A nanobody against a YhcH/YjgK/YiaL family protein

The target, a YhcH/YjgK/YiaL family protein from the Tenebrionibacter/Tenebrionicola group: MIVGNILAPLHWLPVTVRQAIERFKVNKIRERPGGRYAIDGDRLFVLISDDMTEPREARLAEYHMHYLEIHIVLDGREGIAFSCHPAGHAGNNWLVENDVVFIAEGQQEKILILEPDDFAIFWPGEVYKPLCAVDEPARLRKAIIKMWVK

The starting nanobody: QVQLVESGGGLVQPGGSLRLSCAASGSLNDLHLYGWYRQAPGKQRELVAHILGEDFIKYADSVKGRFTISRDNAKNTVYLQMNSLKPEDTAVYYCNEKDPLRPLRPDYRPEDYDSWGQGTQVTVSS

Predicted complex (target, then binder):
């Protein structure tokens, strides 16, 4: 997990991650309507969405098997709960076609508060709970850069 | 969009039991999250329990060990069995259906995936 700001210097990021962020910025994808935007087919693409945040208790924790995700707040604020502990229970909730596993039981959750232009990066196997309300449920516009890492 | 209708609410004494039913207008979706929420007067709506598929289940701490969520695909119905009811369980109970993959659906809007029932009143009075 890495947390930062898209307007800050990014030379310390892994090269492929930095390049993905730079291609997102150069192609002006953040200004586009909600949708899926391929940068390199299914290996690298961006989701732009408008969402509502929910109380943390109502959010599912998740992790991915194959995609790295770069979560970027475009408008509003997002709480993202996360755990530094390994995923406890996968069960039969593996959604192969969407590359997502939902986790029923959380461990010692910590919370990030992301503001516009802040990002959080989650590698495959890292557990997090997105779309958490900071105070009250509110509208949120975000980008998710998805990068296949195997 | 699926329509949801709750039933089974009523007046019950402390320590009593009720079973709420949430009938869906179509087949239950194994990839969707079905939940029970409640709202007491002057309070915010809160999660009671939710289920994804048949075995991914979460309960609010306040109801753990007393309430059981389940689903019956043949009847297109989600149930909430409420045992050992307390006065603080008094609320309107709502059934909800949502797609948990909403961050992965960029053409998604909240009104397009959140389905709510009209609610059923549960009153636990001494």
């Amino acid at each position: 997990m890495i947390v930062g700001n898209i307007l800050a210097p990014l030379h310390w990021l892994p090269v492929t991650v930095r390049q993905a962020i730079e291609r997102f910025k150069v192609n002006k994808i953040r200004e586009r309507p909600g949708g899926r935007y391929a940068i390199d087919g299914d290996r690298l693409f961006v989701l732009i969405s408008d969402d509502m945040t929910e109380p943390r208790e109502a959010r599912l924790a998740e992790y991915h098997m194959h995609y790295l995700e770069i979560h970027i707040v475009l408008d509003g604020r997002e709480g993202i709960a996360f755990s530094c502990h390994p995923a406890g229970h996968a069960g039969n909730n593996w959604l192969v076609e969407n590359d997502v596993v939902f986790i029923a039981e959380g461990q010692q959750e910590k919370i990030l508060i992301l503001e516009p232009d802040d990002f959080a990066i989650f590698w495959p196997g890292e557990v997090y709970k997105p779309l958490c309300a900071v105070d009250e449920p509110a509208r949120l516009r975000k980008a998710i850069i998805k990068m296949w890492v195997k | 969009q699926v329509q949801l209708v709750e039933s089974g609410g009523g007046l019950v004494q402390p320590g009593g039991s009720l079973r709420l039913s949430c009938a869906a207008s179509g087949s239950l979706n194994d990839l969707h999250l079905y939940g029970w929420y409640r709202q007491a007067p002057g309070k915010q709506r809160e999660l009671v329990a939710h289920i994804l598929g048949e075995d991914f289940i979460k309960y609010a701490d306040s109801v753990k060990g007393r309430f059981t969520i389940s689903r019956d695909n043949a009847k297109n119905t989600v149930y909430l069995q409420m045992n050992s009811l307390k006065p603080e369980d008094t609320a309107v109970y709502y059934c909800n259906e949502k797609d948990p993959l909403r961050p992965l659906r960029p053409d998604y809007r909240p009104e397009d995936y959140d389905s709510w029932g009209q609610g059923t009143q549960v009153t636990v009075s001494s």

The site has a largely hydrophobic patch, formed by target Leu60, Leu95, Val100 and Phe102, and a polar stretch containing target Ser49, Asp51 and Glu54. All three binding loops, CDR1 to CDR3, meet the patch, and CDR3 also reaches the polar stretch. Numbering is sequential along each chain and follows no antibody scheme. All structures and binding effects here are computed, not measured.

The first step, L33V+K98T+P100G+Y108L, gives much lower predicted affinity. In the parent sequence, Leu33, Pro100 and Tyr108 rest against target Leu60, Phe102 and Asp51 respectively, and Lys98 forms a salt bridge with target Glu54. The variant cannot be placed reliably, so its contacts are unknown and no single swap can be blamed.

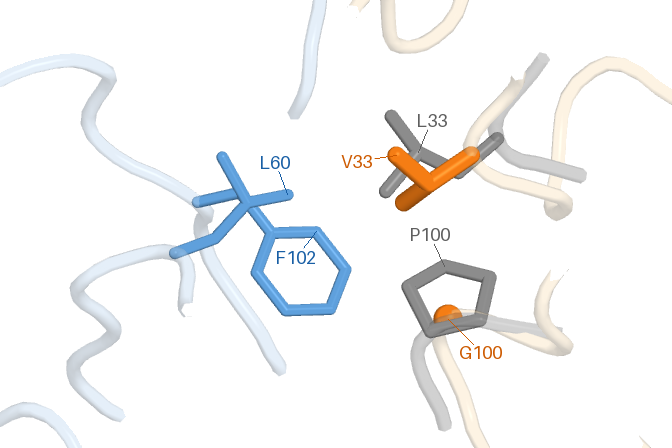
P100G and L33V beside target Leu60 and Phe102, with old side chains gray, new ones orange and target residues blue. These views use one predicted model apiece and draw its polar contacts as dashes; the text counts only contacts that most of the models share.

L33N+H50S+P106R is predicted to destabilize the complex greatly. Binder Leu33 and Pro106 originally touch target Leu60 and Arg36. Asparagine may suit the leucine poorly, and the two arginines may repel each other, but again no dependable binding geometry emerges.

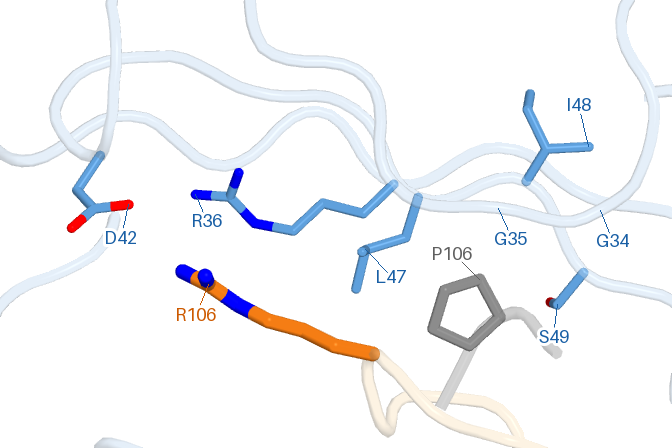
P106R, overlaid on the earlier pose, near target Gly35, Arg36 and Leu47.

L31S+I57V+R102S is computed to be unfavorable. Binder Ser31 gives up the contact with target Leu95, while Ser102 loses both a salt bridge to target Glu54 and a hydrogen bond to the backbone of target Met52. The serines are probably too short to reach these partners.

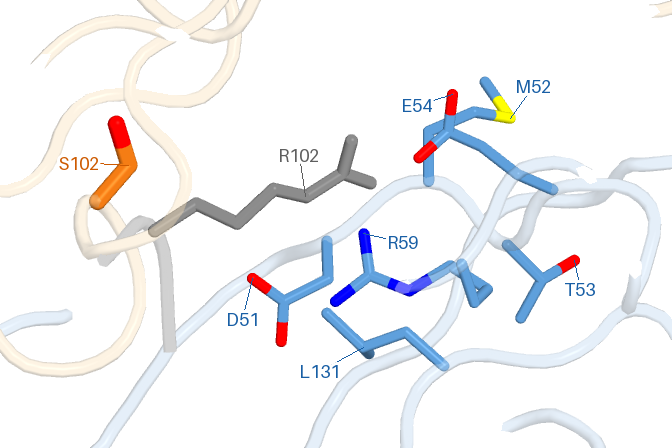
R102S beside target Met52, Glu54 and Arg59.

With L101I+P103R+Y113R, predicted affinity is higher, and this variant becomes the parent sequence. In CDR3, Ile101 keeps contact with target Asn98, Val100 and Phe102. The new arginines only graze the target, and binder Arg102 loses its bridge to target Glu54, so the contacts do not explain the gain. Added positive charge near the acidic stretch may contribute.

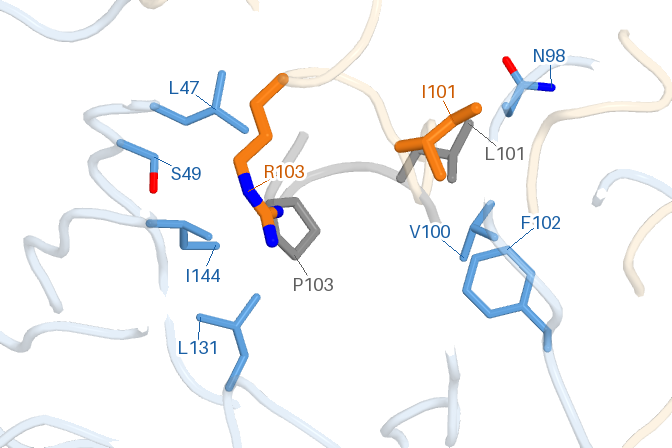
L101I and P103R among target Leu47, Ser49, Val100 and Phe102.

L52S+I101T+R103Y+L104I sharply lowers predicted affinity. Binder Ser52 and Tyr103 gain hydrogen bonds to target Asn92 and Glu62. However, binder positions 52 and 56 both leave target Phe102, and Thr101 loses target Asn98 and Val100. The new polar bonds apparently cannot repay the loss of hydrophobic cover.

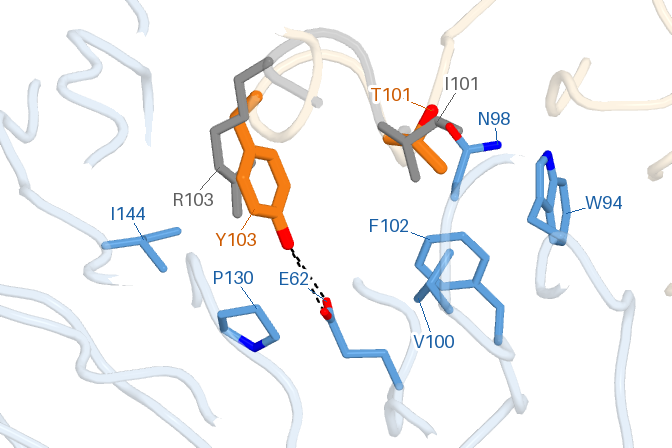
R103Y and I101T with target Glu62, Val100, Phe102 and Ile144.

The CDR2 pair G53K+F56Y is predicted to destabilize the complex. Binder Lys53 finds no lasting partner. Binder Tyr56 retains target Leu60, Ile103 and Ala104 but loses Gly91 and Phe102, suggesting that the added hydroxyl or the nearby lysine disturbs the seating of the ring.

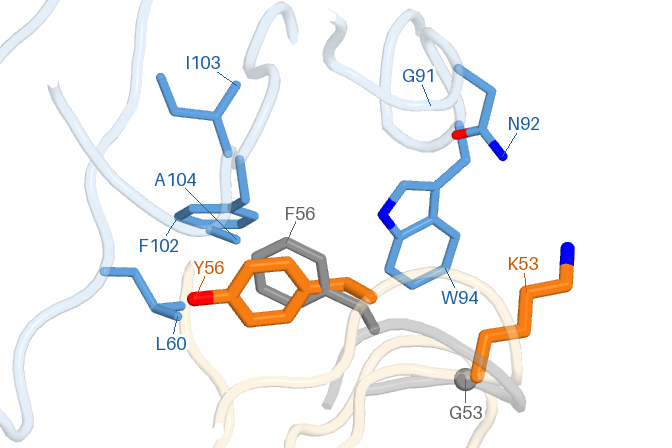
F56Y and G53K near target Leu60, Trp94 and Phe102.

Predicted affinity is also lower for R102N+L104E. Binder Asn102 drops the salt bridge that arginine makes to target Asp51 in this parent sequence. Binder Glu104 trades a nonpolar contact with target Leu47 for a place near target Glu62 and Glu69, where repulsion is likely.

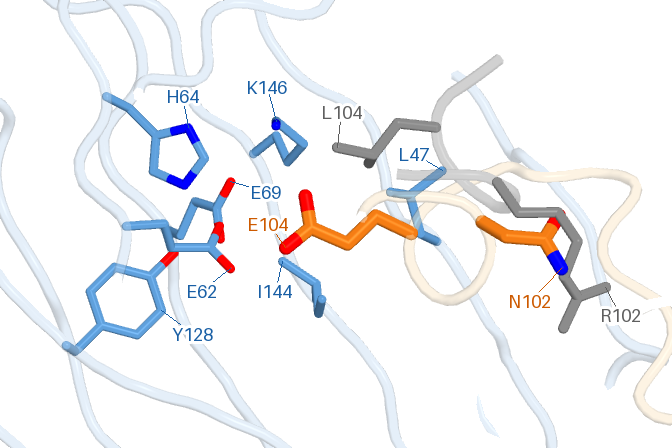
L104E and R102N, with the old binder overlaid on the new pose, and target Leu47, Glu62 and Glu69.

L31W+R103W+R105F is computed to be highly unfavorable. Binder Trp31 spreads over target residues 92 to 95, and Trp103 meets target Leu131. Yet the nanobody shifts, separating its Phe56 from target Phe102 and its His50 from target Leu60. Large rings can evidently add local contact without improving the overall fit.

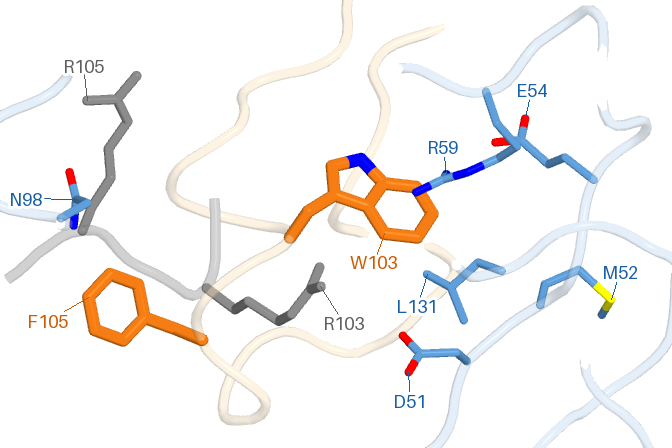
R103W and R105F near target Asn98 and Leu131, with the old binder overlaid on the new pose.

L31D+L52M+R102Y+D107G is predicted to stabilize the complex, and all four swaps are carried forward. Binder Asp31 lies against target Leu95, while Met52 keeps target Phe102 and exchanges Trp94 for Asn93. Binder Tyr102 replaces the salt bridge to target Asp51 with a hydrogen bond, and Gly107 has no stable partner. Binder Phe56 also gains target Asn92 and Asn93, so better seating of CDR2 may contribute, though no swap is isolated.

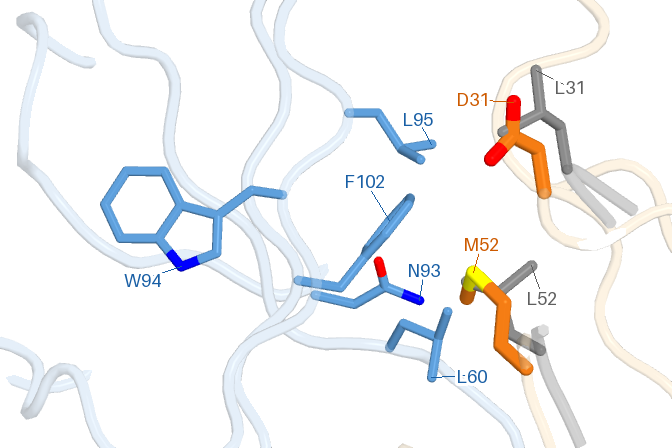
L52M and L31D beside target Asn93, Trp94, Leu95 and Phe102.

M52S+K98N+I101L lowers predicted affinity. Binder Ser52 touches target Trp94 in place of Asn93 and Phe102, and Leu101 loses target Val100 and Phe102. The salt bridge from binder position 98 to target Glu54 also disappears. Either the thinner hydrophobic cover or the missing charge pair could be responsible.

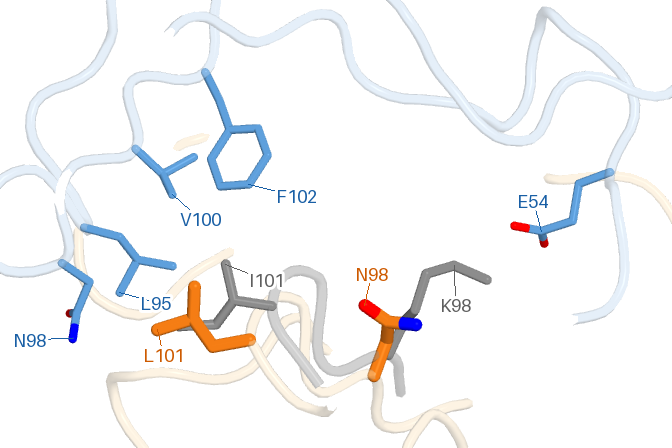
I101L and K98N with target Glu54, Val100 and Phe102.

For H50L+I101Y+R103L+L104V, predicted affinity is far lower. Binder Leu50 settles against target Leu60, but Tyr101 loses target Leu95, and binder positions 103 and 104 leave target Ile144 and Lys146 for Leu47. Every new side chain finds a partner, so the contacts do not readily explain so large a loss.

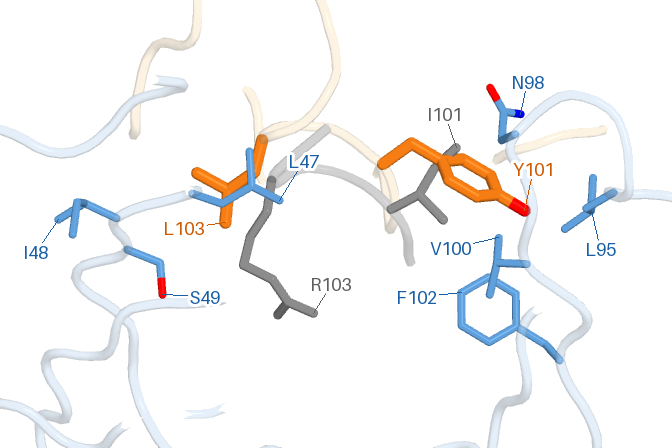
I101Y and R103L among target Leu47, Ser49, Leu95 and Phe102.

The step D31Y+R113N is computed to be unfavorable. Binder Tyr31 touches target Leu95 just as aspartate does. Binder Asn113, however, loses arginine's salt bridge to target Glu54 and its hydrogen bond to the target Met52 backbone, perhaps because it is too short to span the gap.

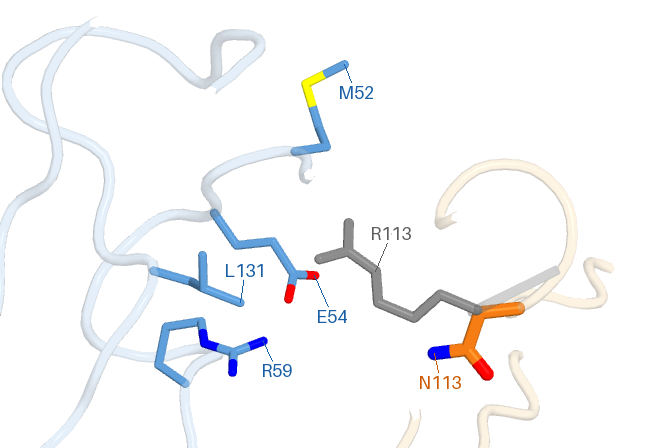
R113N near target Met52, Glu54 and Arg59.

F56H+Y102W+R113K is predicted to destabilize the complex severely. Binder His56 gains target Leu60 but loses Asn92, Asn93 and Phe102, plausibly because a smaller, more polar ring fits the patch poorly. Binder Trp102 makes no hydrogen bond to target Asp51, and Lys113 pairs with that aspartate instead of target Glu54, so the cost may be shared.

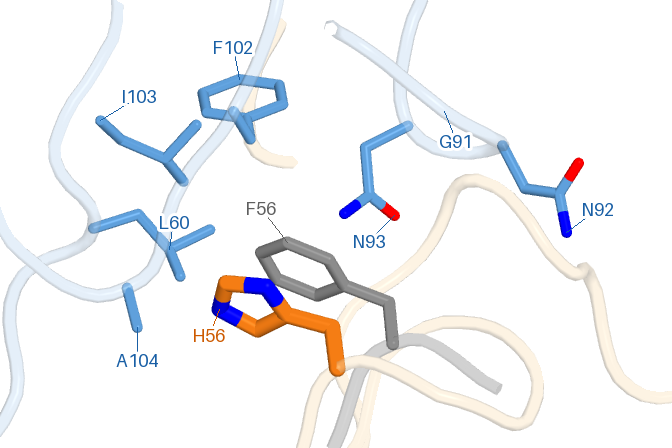
F56H among target Leu60, Asn92, Asn93 and Phe102.

A large fall in predicted affinity follows P100G+R103N. Binder Gly100 only brushes target Phe102, on which proline rests. Although binder Asn103 hydrogen-bonds to target Glu62, the nanobody moves and its Tyr102 loses the bond to target Asp51. Proline may supply loop rigidity as well as nonpolar surface.

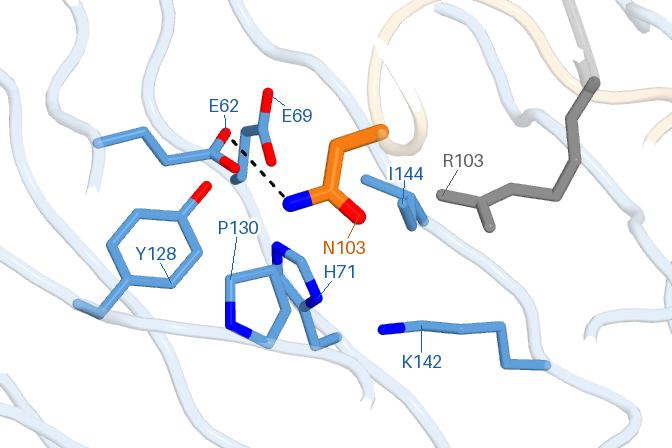
R103N near target Glu62 and Ile144, with the old binder overlaid on the new pose.

L33H+R113Y is computed to be strongly unfavorable. Binder His33 still meets target Leu60, but offers it a polar ring, and binder Ile101 loses target Phe102. Binder Tyr113 replaces arginine's salt bridge and backbone bond with hydrogen bonds to target Glu54 and Arg59.

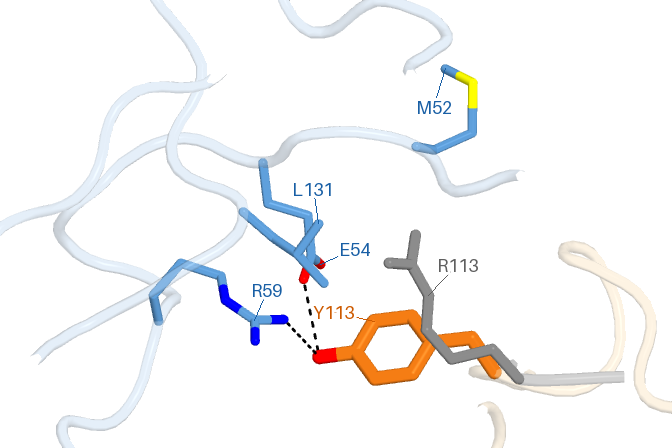
R113Y beside target Met52, Glu54 and Arg59.

M52L+R113Y+D114N leaves predicted affinity essentially unchanged, and the parent sequence stays. Binder Leu52 keeps methionine's partners, Tyr113 bonds as in the previous step, and Asn114 removes a negative charge near target Glu54. That tyrosine is tolerated here points toward L33H as the earlier liability, although the accompanying swaps could mask a cost.

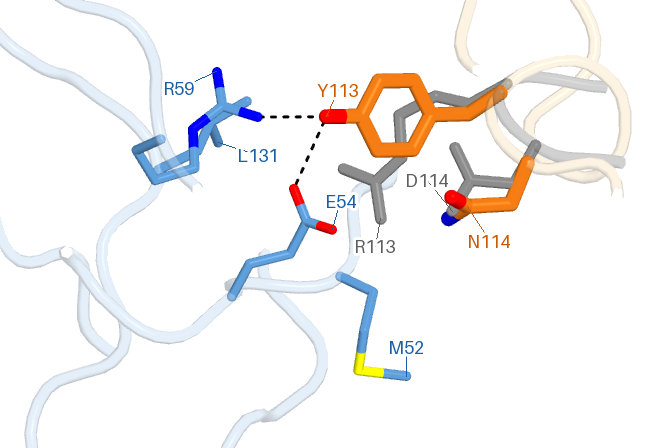
R113Y and D114N near target Glu54 and Arg59.

D112N+D114N gives higher predicted affinity and is kept. Neither asparagine holds a lasting contact, but the pair removes two negative charges from CDR3, one close to target Glu54. Binder Arg103 now hydrogen-bonds to target Ser49 and forms a salt bridge with target Asp51, while binder Arg113 loses its bonds to target Met52 and Glu54. Reduced repulsion and rearranged polar contacts are plausible causes.

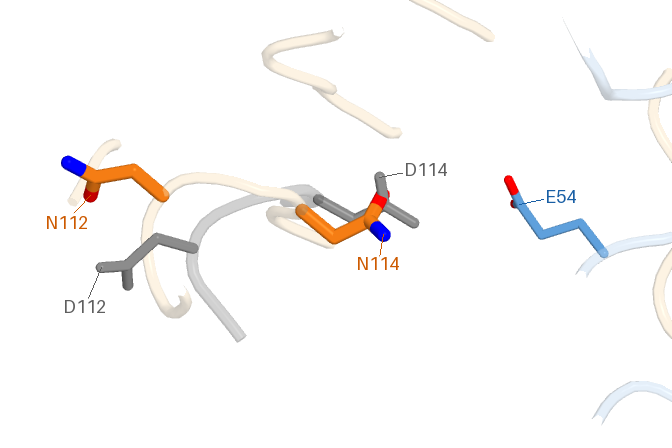
D114N and D112N with target Glu54.

Predicted affinity is much lower with D31F+F56E+Y102W+Y108F. Binder Glu56 bonds to the backbone of target Ala104 but abandons Leu60, Asn92, Asn93 and Phe102, as might be expected of a charge at a hydrophobic patch. Replacing binder Tyr102 and Tyr108 also removes hydrogen bonds to target Asp51 and the Asp50 backbone. Binder Phe31 adds a contact with target Asn93, apparently too little to compensate.

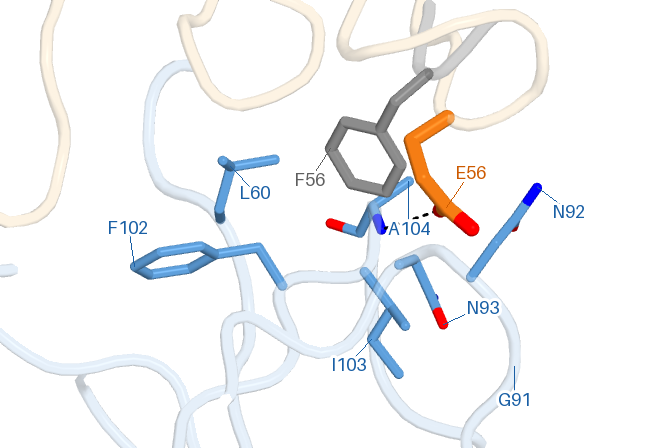
F56E among target Leu60, Phe102, Ile103 and Ala104.

The best design overall carries L31D+L52M+L101I+R102Y+P103R+D107G+D112N+Y113R+D114N. Its predicted affinity is far higher than that of the starting nanobody, and its interface is modelled with confidence.

Its sequence: QVQLVESGGGLVQPGGSLRLSCAASGSLNDDHLYGWYRQAPGKQRELVAHIMGEDFIKYADSVKGRFTISRDNAKNTVYLQMNSLKPEDTAVYYCNEKDPIYRLRPGYRPENRNSWGQGTQVTVSS

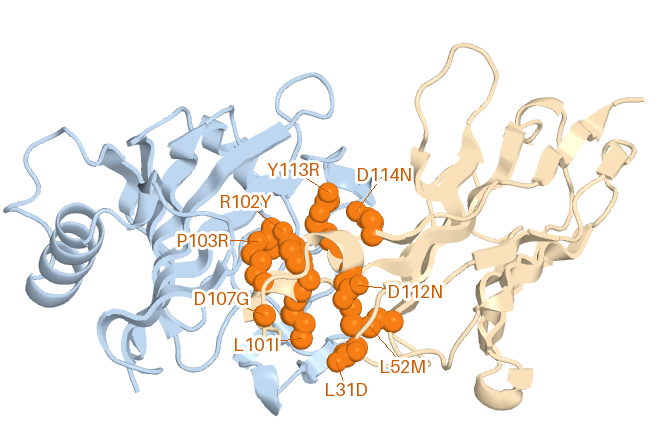
The whole final complex, with the target pale blue, the binder pale orange and side chains that differ from the start as orange spheres.

The predictions favor a binder that surrounds target Phe102 and Leu60 with well-fitted nonpolar side chains: Leu33, methionine or leucine at 52, Phe56, Pro100 and Ile101. Along the polar stretch they favor hydrogen-bond donors and positive charge. Binder Lys98 pairs with target Glu54, binder Tyr102 and Arg103 engage target Asp51, and binder Tyr108 bonds to the target Asp50 backbone. Neutral amides are preferred to the pair of aspartates at binder positions 112 and 114, even without direct contact.

The predictions disfavor more polar replacements at binder positions 33 and 56, serine at 52, glycine at 100, aromatic bulk at 31, and acids facing the target's carboxylates. Because every step combines swaps, these preferences are inferences from recurring patterns and contacts. The most consistent is to keep target Phe102 covered, since every variant that gives up a contact there has lower predicted affinity, whatever it gains elsewhere.